The surface this binder covers on its target, a DUF2188 domain-containing protein, is rich in aromatic side chains. It runs from a helix bearing tryptophan and histidine, across a strand with tyrosine and phenylalanine, to a second helix, with several positive charges along the way. The binder is a 94-residue helical miniprotein that meets it mainly with its first two helices.

The target sequence: MTVHSTEAEYWRVQMGPIPDRPRWHQALYAKQSYSFPSVEAATRFAKAHKEKDPGRDIVIEYPDGRRWNGKEWV

The starting binder: LSPEKRKFLRQARDFARDFDDQLASIYNVYAPSPHKNRGLFERNMRAMRSGMNNMIRAARREHPQFAREIDALERTLERTLDRYKRAFERKLRQ

This is the structural model for those sequences.
Amino acid sequence: MTVHSTEAEYWRVQMGPIPDRPRWHQALYAKQSYSFPSVEAATRFAKAHKEKDPGRDIVIEYPDGRRWNGKEWV
Amino acid sequence: LSPEKRKFLRQARDFARDFDDQLASIYNVYAPSPHKNRGLFERNMRAMRSGMNNMIRAARREHPQFAREIDALERTLERTLDRYKRAFERKLRQ
Repeated sequence: MTVHSTEAEYWRVQMGPIPDRPRWHQALYAKQSYSFPSVEAATRFAKAHKEKDPGRDIVIEYPDGRRWNGKEWV
Repeated sequence: LSPEKRKFLRQARDFARDFDDQLASIYNVYAPSPHKNRGLFERNMRAMRSGMNNMIRAARREHPQFAREIDALERTLERTLDRYKRAFERKLRQ
């Protein structure tokens, strides 16, 4: 039996709403996360989108379930 | 064009641009190693499609008067998804 699962091998980025966008735009992001093969790839993706929209809450979930928001574990 | 319709069309263009930019960001992560990353790419494409479907449903609920414009937006987003899927499939065959 393998102990490796999709979540155990991947970093997941959850992207919150873009500030000041219409409510109907925000449905794109609800309950969605995007999986990446390394912390470096996830961080690069999260950083690019955070720089584009600084008020956006973007979280990286590590394979062990810990969540990093760019400043602290949440 | 009414002010309300002009505002809606601007919002639709903004969404389509954001959608494309996010897809490009996803594609650029996986395309360099397409065989290794095929499963992750497909998972993320399904997540993007699910989010698109949720948005289209919300737009129809909130702006029923713009049904034609929402249908056009949906077609544009479908073409964008298909474009990145085909680009990734081309990388798989290289």

All structures here are computed, and every effect on binding is a judgment from a model's assessment of the interface, not a measurement. Each round makes one or more replacements in the reference, the best design so far.

The binder's Gln11 lies against the target's Pro22 and Trp24 and hydrogen-bonds to Trp24 and His25. Its Leu40 touches target Tyr10, Ser35 and Pro37, while its Asn44 rests on target Tyr34 and hydrogen-bonds to the Ser35 backbone. If Q11Y/L40V/N44S goes in, is the complex more or less stable?

Less stable, the model predicts. Tyr11 keeps its neighbours but loses the bond to Trp24, Val40 reaches only Tyr10, and Ser44 makes no lasting contact. The shorter side chains probably loosen helix 2 from the target's strand, though no single replacement can be blamed.

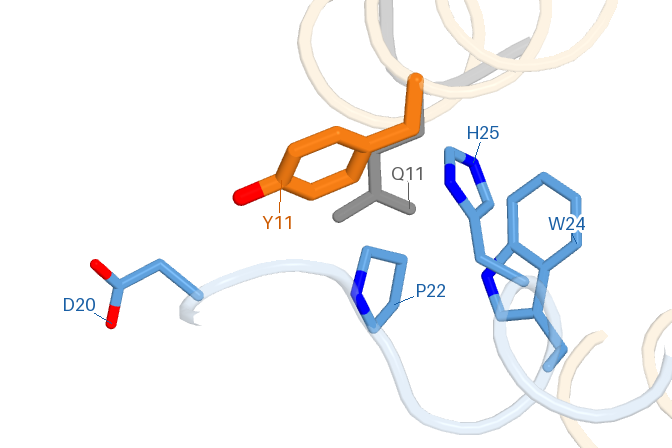
Q11Y beside target Pro22, Trp24 and His25, with the old side chain in gray, the new one in orange and the target's residues in blue. Here and below, any dashes link polar atoms that lie close in one sampled model; the description keeps to bonds found in a majority of the models.

On helix 1, the binder's Val29 touches target Phe36, and on helix 2 its Asn44 holds the strand at Tyr34 and Ser35. Is this a worse binder after V29L/N44D?

Yes, it is predicted to bind worse. Leu29 still meets Phe36 and Asp44 still meets Tyr34, but the backbone bond is gone. Unlike asparagine, aspartate has no side-chain hydrogen to donate, which may be the problem.

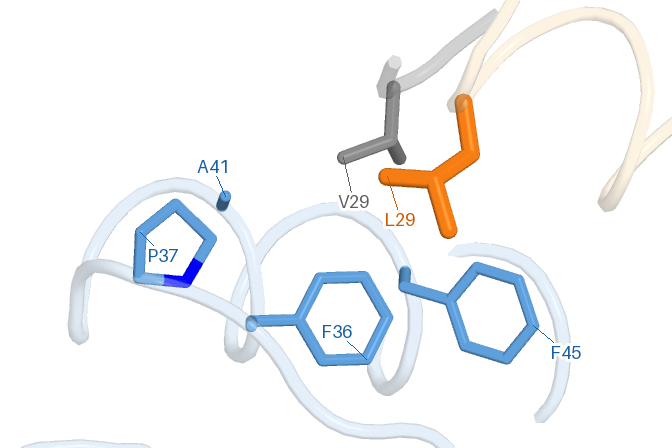
V29L among target Phe36, Pro37, Ala41 and Phe45.

Q11Y/N44D changes the binder's hydrogen-bonding partners for target Trp24 and Ser35 together. What outcome would you anticipate?

A large decline in predicted binding. Both new residues stay in contact with the target, yet neither of those bonds survives. The two amides seem to supply something that contact alone does not.

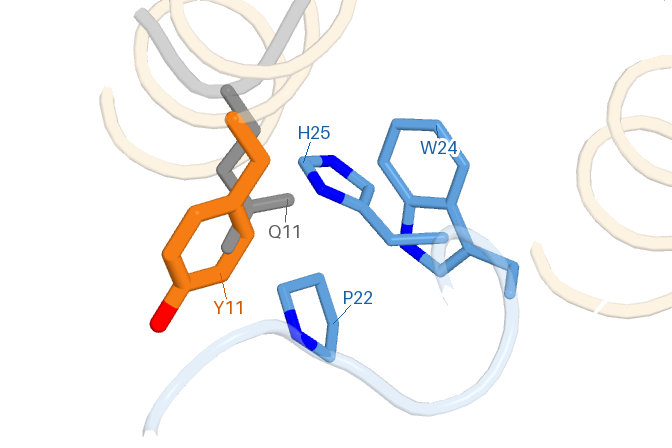
Q11Y with target Pro22, Trp24 and His25.

The binder's Phe19, on helix 1, leans on target Leu28, between Gln11 at the target's Trp24 and Leu40 at its strand. Is the target bound less tightly after Q11V/F19W/L40V?

Yes, far less tightly in the prediction. Val11 touches Pro22 and Trp24 without any hydrogen bonds, Trp19 finds only Leu28, and Val40 lets go of target Pro37. Lost bonds and unrewarded bulk could both contribute.

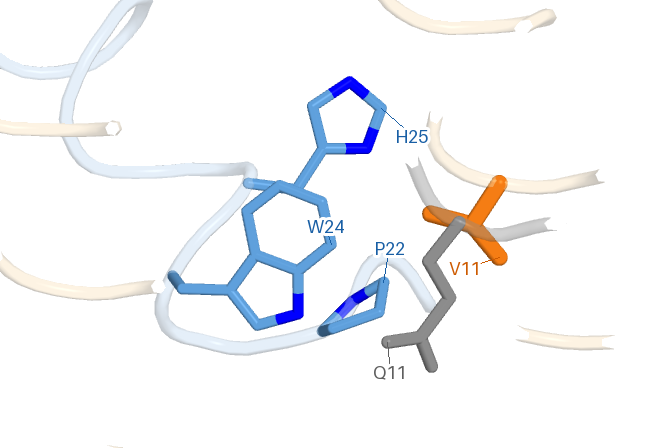
Q11V next to target Pro22, Trp24 and His25.

The binder's Phe8, early in helix 1, sits against target Trp24, while its Ala47 and Met48 on helix 2 both touch target Tyr34. Relative to the reference, is F8M/A47Q/M48A a tighter or a looser binder?

Tighter, as modelled, and it becomes the reference. Met8 keeps Trp24, both helix 2 positions keep Tyr34, and Gln47 adds a backbone hydrogen bond with target Gln32. Elsewhere, binder Asp18 gains target Ile18, and binder Tyr30 gains target Pro37. Less bulk at 48 may let the helices settle differently, but the credit belongs to the set.

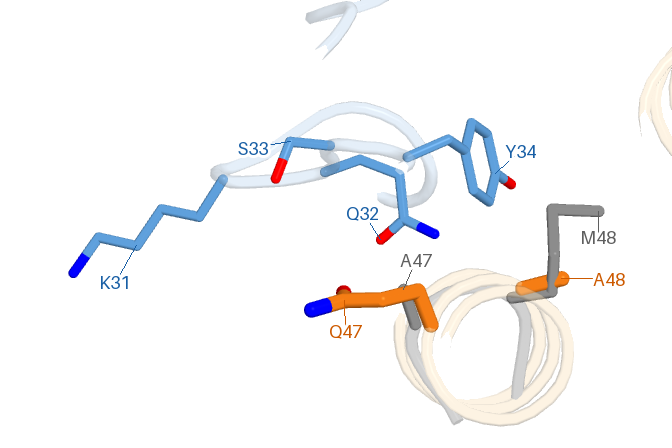
A47Q and M48A along target Lys31, Gln32, Ser33 and Tyr34.

At the end of helix 2, the binder's Glu62 forms a salt bridge with target Arg23 and touches Trp24. Is it fair to say that E62W outperforms the reference?

No, predicted performance is on par, so the reference stays. Trp62 lies against both target residues, and its broad ring may roughly repay the lost salt bridge.

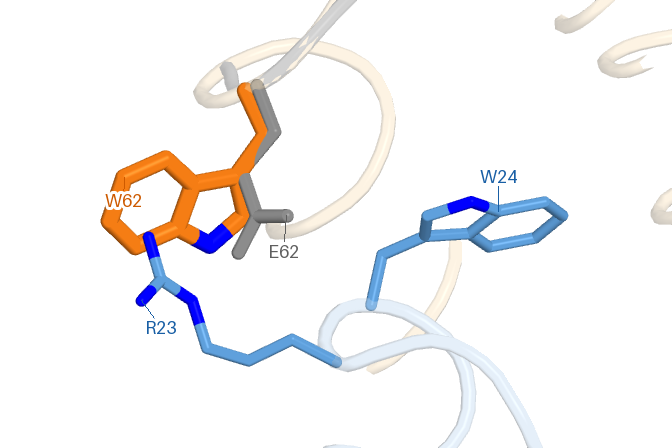
E62W beside target Arg23 and Trp24.

The binder's Asp14, on helix 1, only grazes target Arg21 and His25. Would D14E make the complex more or less stable?

About equally stable, by the computation. The longer Glu14 reaches both residues and forms a salt bridge with Arg21, but it is not kept. Such a charge pair may be worth little where water competes for it.

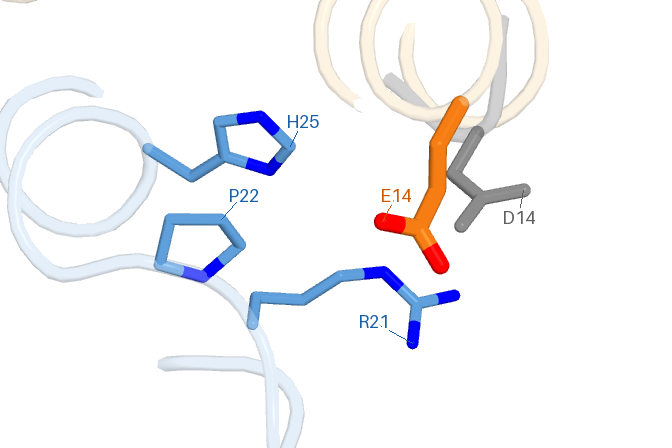
D14E near target Arg21, Pro22 and His25.

The binder's Asp21 on helix 1 pairs with the charge of target Lys52, and its Ala58 on helix 2 touches target Trp24. Does D21L/A58G make a worse binder?

Yes, predicted binding is worse. Leu21 touches Lys52 but cannot form a salt bridge, and Gly58 loses steady contact with the target. Either loss could matter, as could glycine's tendency to weaken helices.

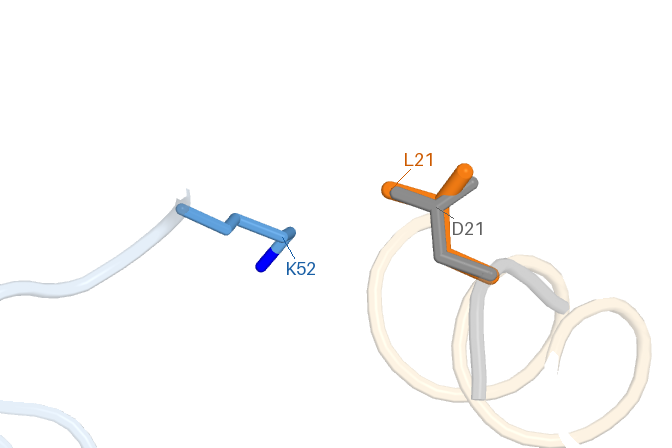
D21L facing target Lys52.

On helix 1, the binder's Ala12 just brushes target Trp24, as its Asp14 does target Arg21 and His25. What would you expect from A12V/D14S?

A decline in modelled binding. Val12 and Ser14 remain just as marginal, and the binder's distant Tyr30 loses target Pro37. The local contacts do not explain this result.

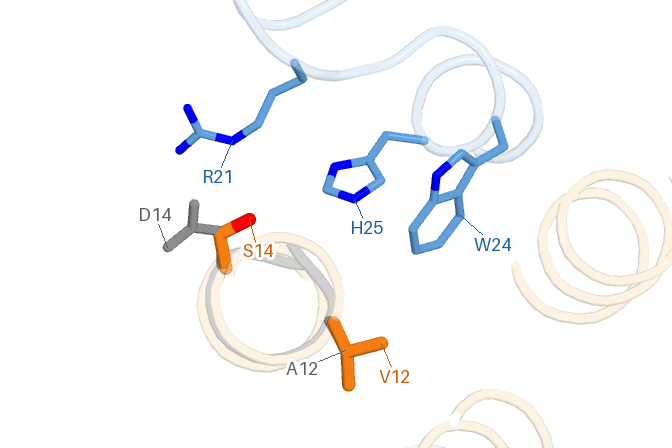
A12V and D14S with target Arg21, Trp24 and His25.

Midway along the interface, the binder's Gln22 on helix 1 touches target Tyr34 and hydrogen-bonds to it. Will the target be held less tightly after Q22L?

No, more tightly, the model predicts, and Q22L is carried forward. Leu22 nestles among target Leu28, Tyr34, Phe45 and His49. This largely nonpolar patch apparently gains more from burying a leucine than from one hydrogen bond, and here a single replacement earns the credit.

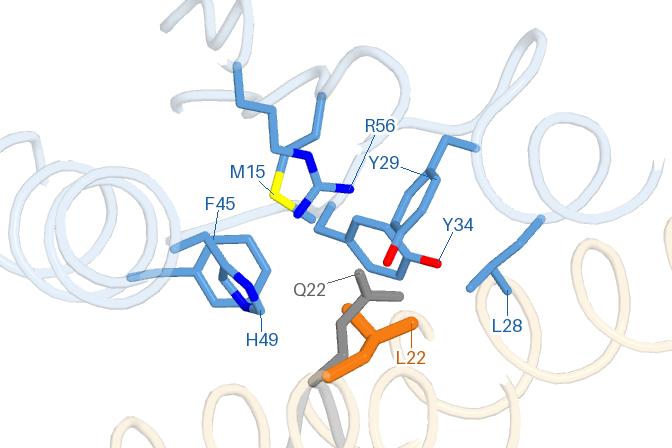
Q22L among target residues including Leu28, Tyr34, Phe45 and His49.

One turn away, the binder's Asp18 touches target Ile18 and forms a salt bridge with Arg21. Is D18H tighter or looser than the reference?

Neither: predicted affinity is about the same, and aspartate stays. His18 contacts target Ile18, Arg21 and Tyr29, with a hydrogen bond to the last. Those gains may be cancelled by the loss of salt bridges, both here and between binder Asp21 and target Lys52.

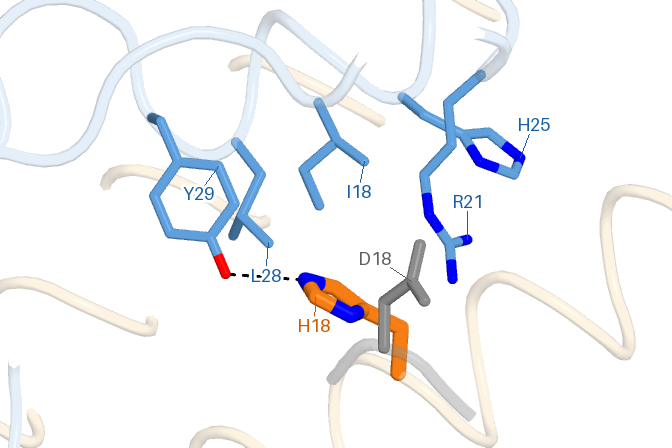
D18H with target Ile18, Arg21, His25, Leu28 and Tyr29.

On helix 2, the binder's Met55 and Glu62 both touch target Trp24, and Glu62 also pairs with target Arg23. Does M55I/E62V outperform the reference?

No, it is predicted to underperform. Ile55 spreads across target Trp24, His25, Ala27 and Leu28, but Val62 gives up the salt bridge and hardly reaches Trp24. Unlike the earlier tryptophan, valine offers little in return, and both new residues branch close to the backbone, which may suit this helix poorly.

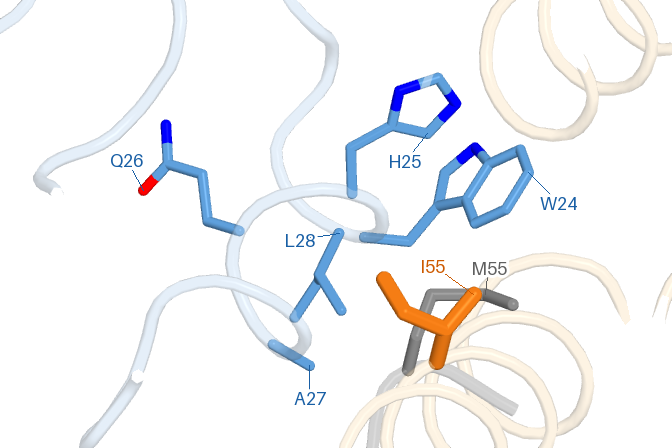
M55I against target Trp24, His25, Gln26, Ala27 and Leu28.

The binder's Ala48, on helix 2, makes only glancing contact with target Leu28 and Tyr34. With A48E, is the complex more or less stable?

Less stable, as computed. Glu48 touches Tyr34 and hydrogen-bonds to it, but binder Leu22 loses target Leu28 amid other shifts. Placing a charge beside the nonpolar centre probably costs more than the bond returns.

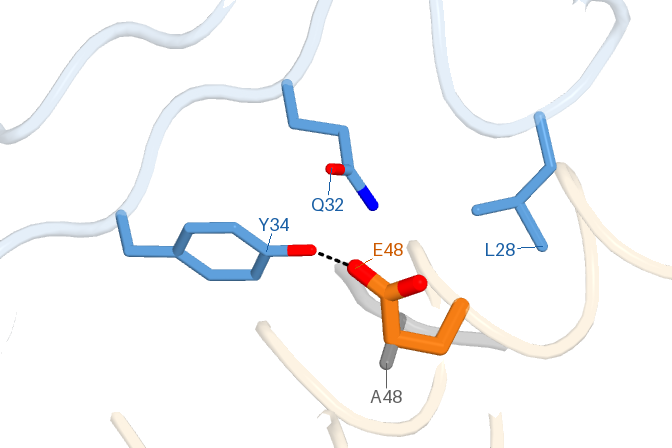
A48E near target Leu28, Gln32 and Tyr34.

The binder's Ile26 and Asn44 meet target Tyr34 from different helices, with Asn44 also bonded to the Ser35 backbone. Is binding worse after I26W/N44W?

Yes, the prediction is worse. Trp26 reaches target Tyr34, Phe36 and Phe45, while Trp44 keeps Tyr34 but loses the backbone bond. Binder Leu22 and Gln47 both come off Tyr34, suggesting that the big rings crowd out their neighbours.

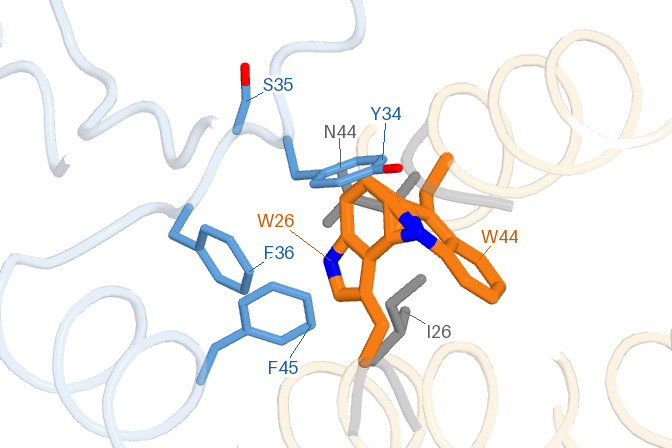
I26W and N44W around target Tyr34, Ser35, Phe36 and Phe45.

Late in helix 1, the binder's Tyr30 hydrogen-bonds to the target's Ser35 backbone and touches Phe36 and Pro37. Its Met55 rests on target Trp24. What would you anticipate from Y30L/M55A?

An improvement in predicted binding, making this the reference. Leu30 keeps only Phe36, and Ala55 touches target Ala27. Some contacts with Trp24 go, but binder Phe15, Val29 and Leu40 gain target Trp24, Arg44 and Ser35, respectively. Smaller side chains may allow a better overall fit, though neither replacement is tested alone.

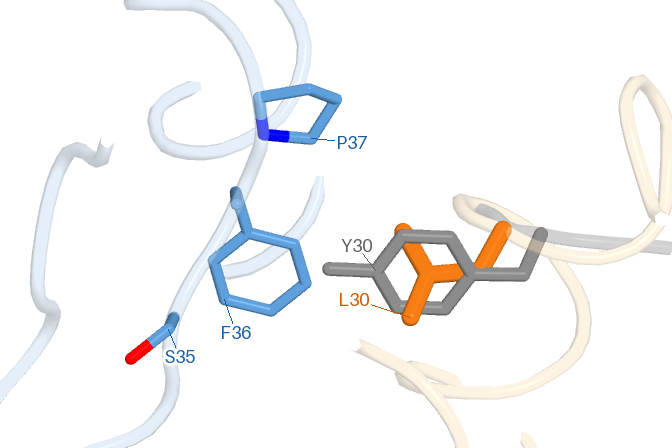
Y30L beside target Ser35, Phe36 and Pro37.

The binder's Gln47 now hydrogen-bonds to the target's Ser33 backbone and touches Tyr34, while its Ala48 skims target Leu28 and Tyr34. Is the target bound less tightly after Q47T/A48V?

No, about equally tightly in the model, and the reference stands. Thr47 trades the bond for contact with target Gln32 and keeps Tyr34. Val48 meets Tyr34 as binder Ile26 leaves it, so the exchanges may balance.

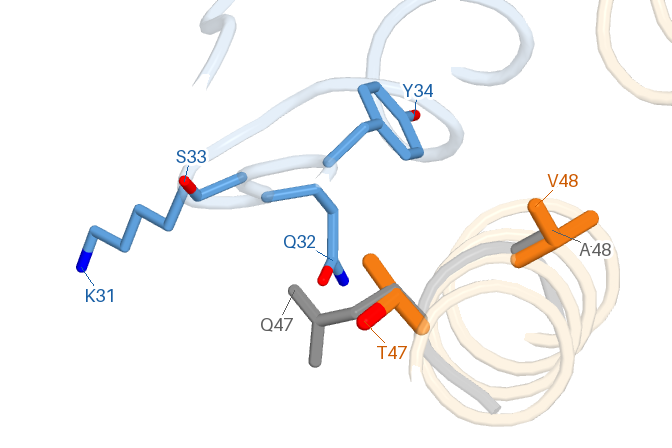
Q47T and A48V along target Lys31, Gln32, Ser33 and Tyr34.

Q47T alone replaces that same glutamine, with its hold on target Ser33 and Tyr34, and leaves binder Ala48 in place. Is this variant tighter or looser?

Neither, as predicted affinity again matches the reference. Thr47 touches target Gln32 and Tyr34, which suggests that glutamine's backbone bond is replaceable. Gln47 is retained.

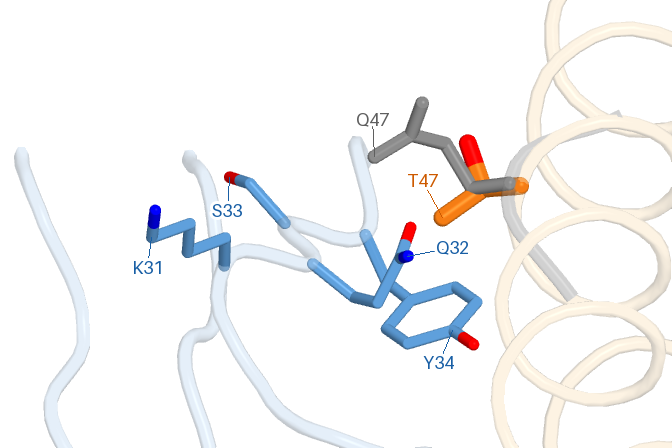
Q47T with target Lys31, Gln32, Ser33 and Tyr34.

The binder's Met8 and Ala58 touch target Trp24 from helices 1 and 2. Can we say that M8F/A58M outperforms the reference?

No, its computed performance is on par. Both new residues contact Trp24, and Met58 also reaches target Arg23. Binder Gln11 loses its hydrogen bonds, however, perhaps offsetting the added packing.

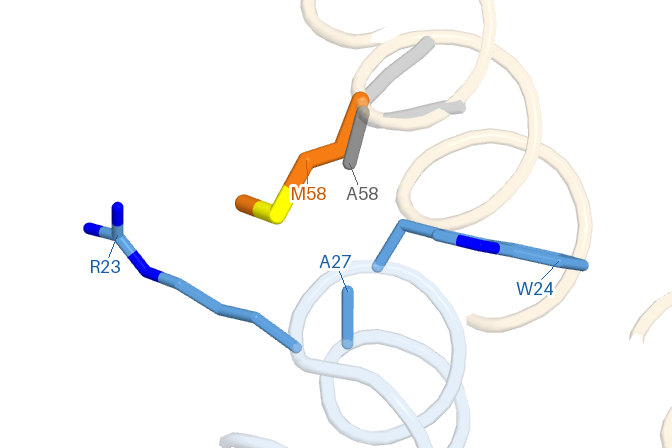
A58M near target Arg23, Trp24 and Ala27.

The best design overall carries F8M/Q22L/Y30L/A47Q/M48A/M55A. It ranks far above the start in predicted binding, and its interface is modelled with confidence.

Its sequence: LSPEKRKMLRQARDFARDFDDLLASIYNVLAPSPHKNRGLFERNMRQARSGMNNAIRAARREHPQFAREIDALERTLERTLDRYKRAFERKLRQ

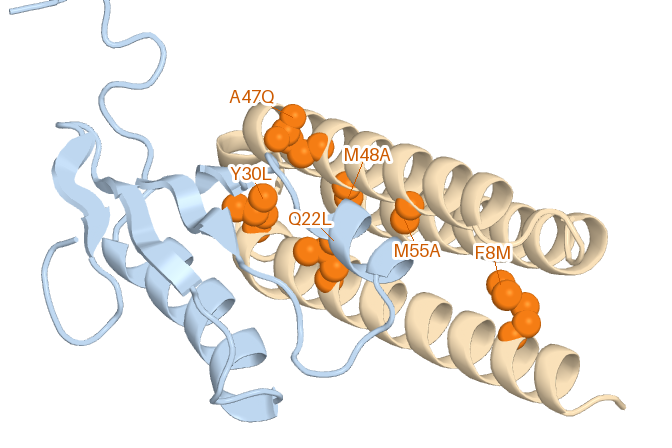
The whole final complex, with the target in pale blue, the binder in pale orange and the side chains that differ from the start as orange spheres.

For this target, the predictions favor a nonpolar centre built from moderately sized side chains. The clearest case is binder Leu22, against target Leu28, Tyr34 and Phe45. Binder Phe15, Phe19, Ile26, Val29, Leu30 and Leu40 extend that surface, while Met8, Ala58, Ala59 and Leu73 gather around the target's Trp24. Alanine serves well at binder positions 48 and 55, although each arrives alongside other replacements.

Around that centre, the predictions favor keeping polar anchors: binder Gln11 for target Trp24 and His25, binder Asn44 for the target's Ser35 backbone, and possibly binder Asp21 for target Lys52. Every variant replacing one fares worse, though always with other changes present. Binder positions 14, 18, 47 and 62 each tolerate an alternative that still reaches the target. The predictions argue against a negative charge at 48 and, less certainly, against tryptophans crowding target Tyr34, a shorter side chain at 40, and glycine at 58.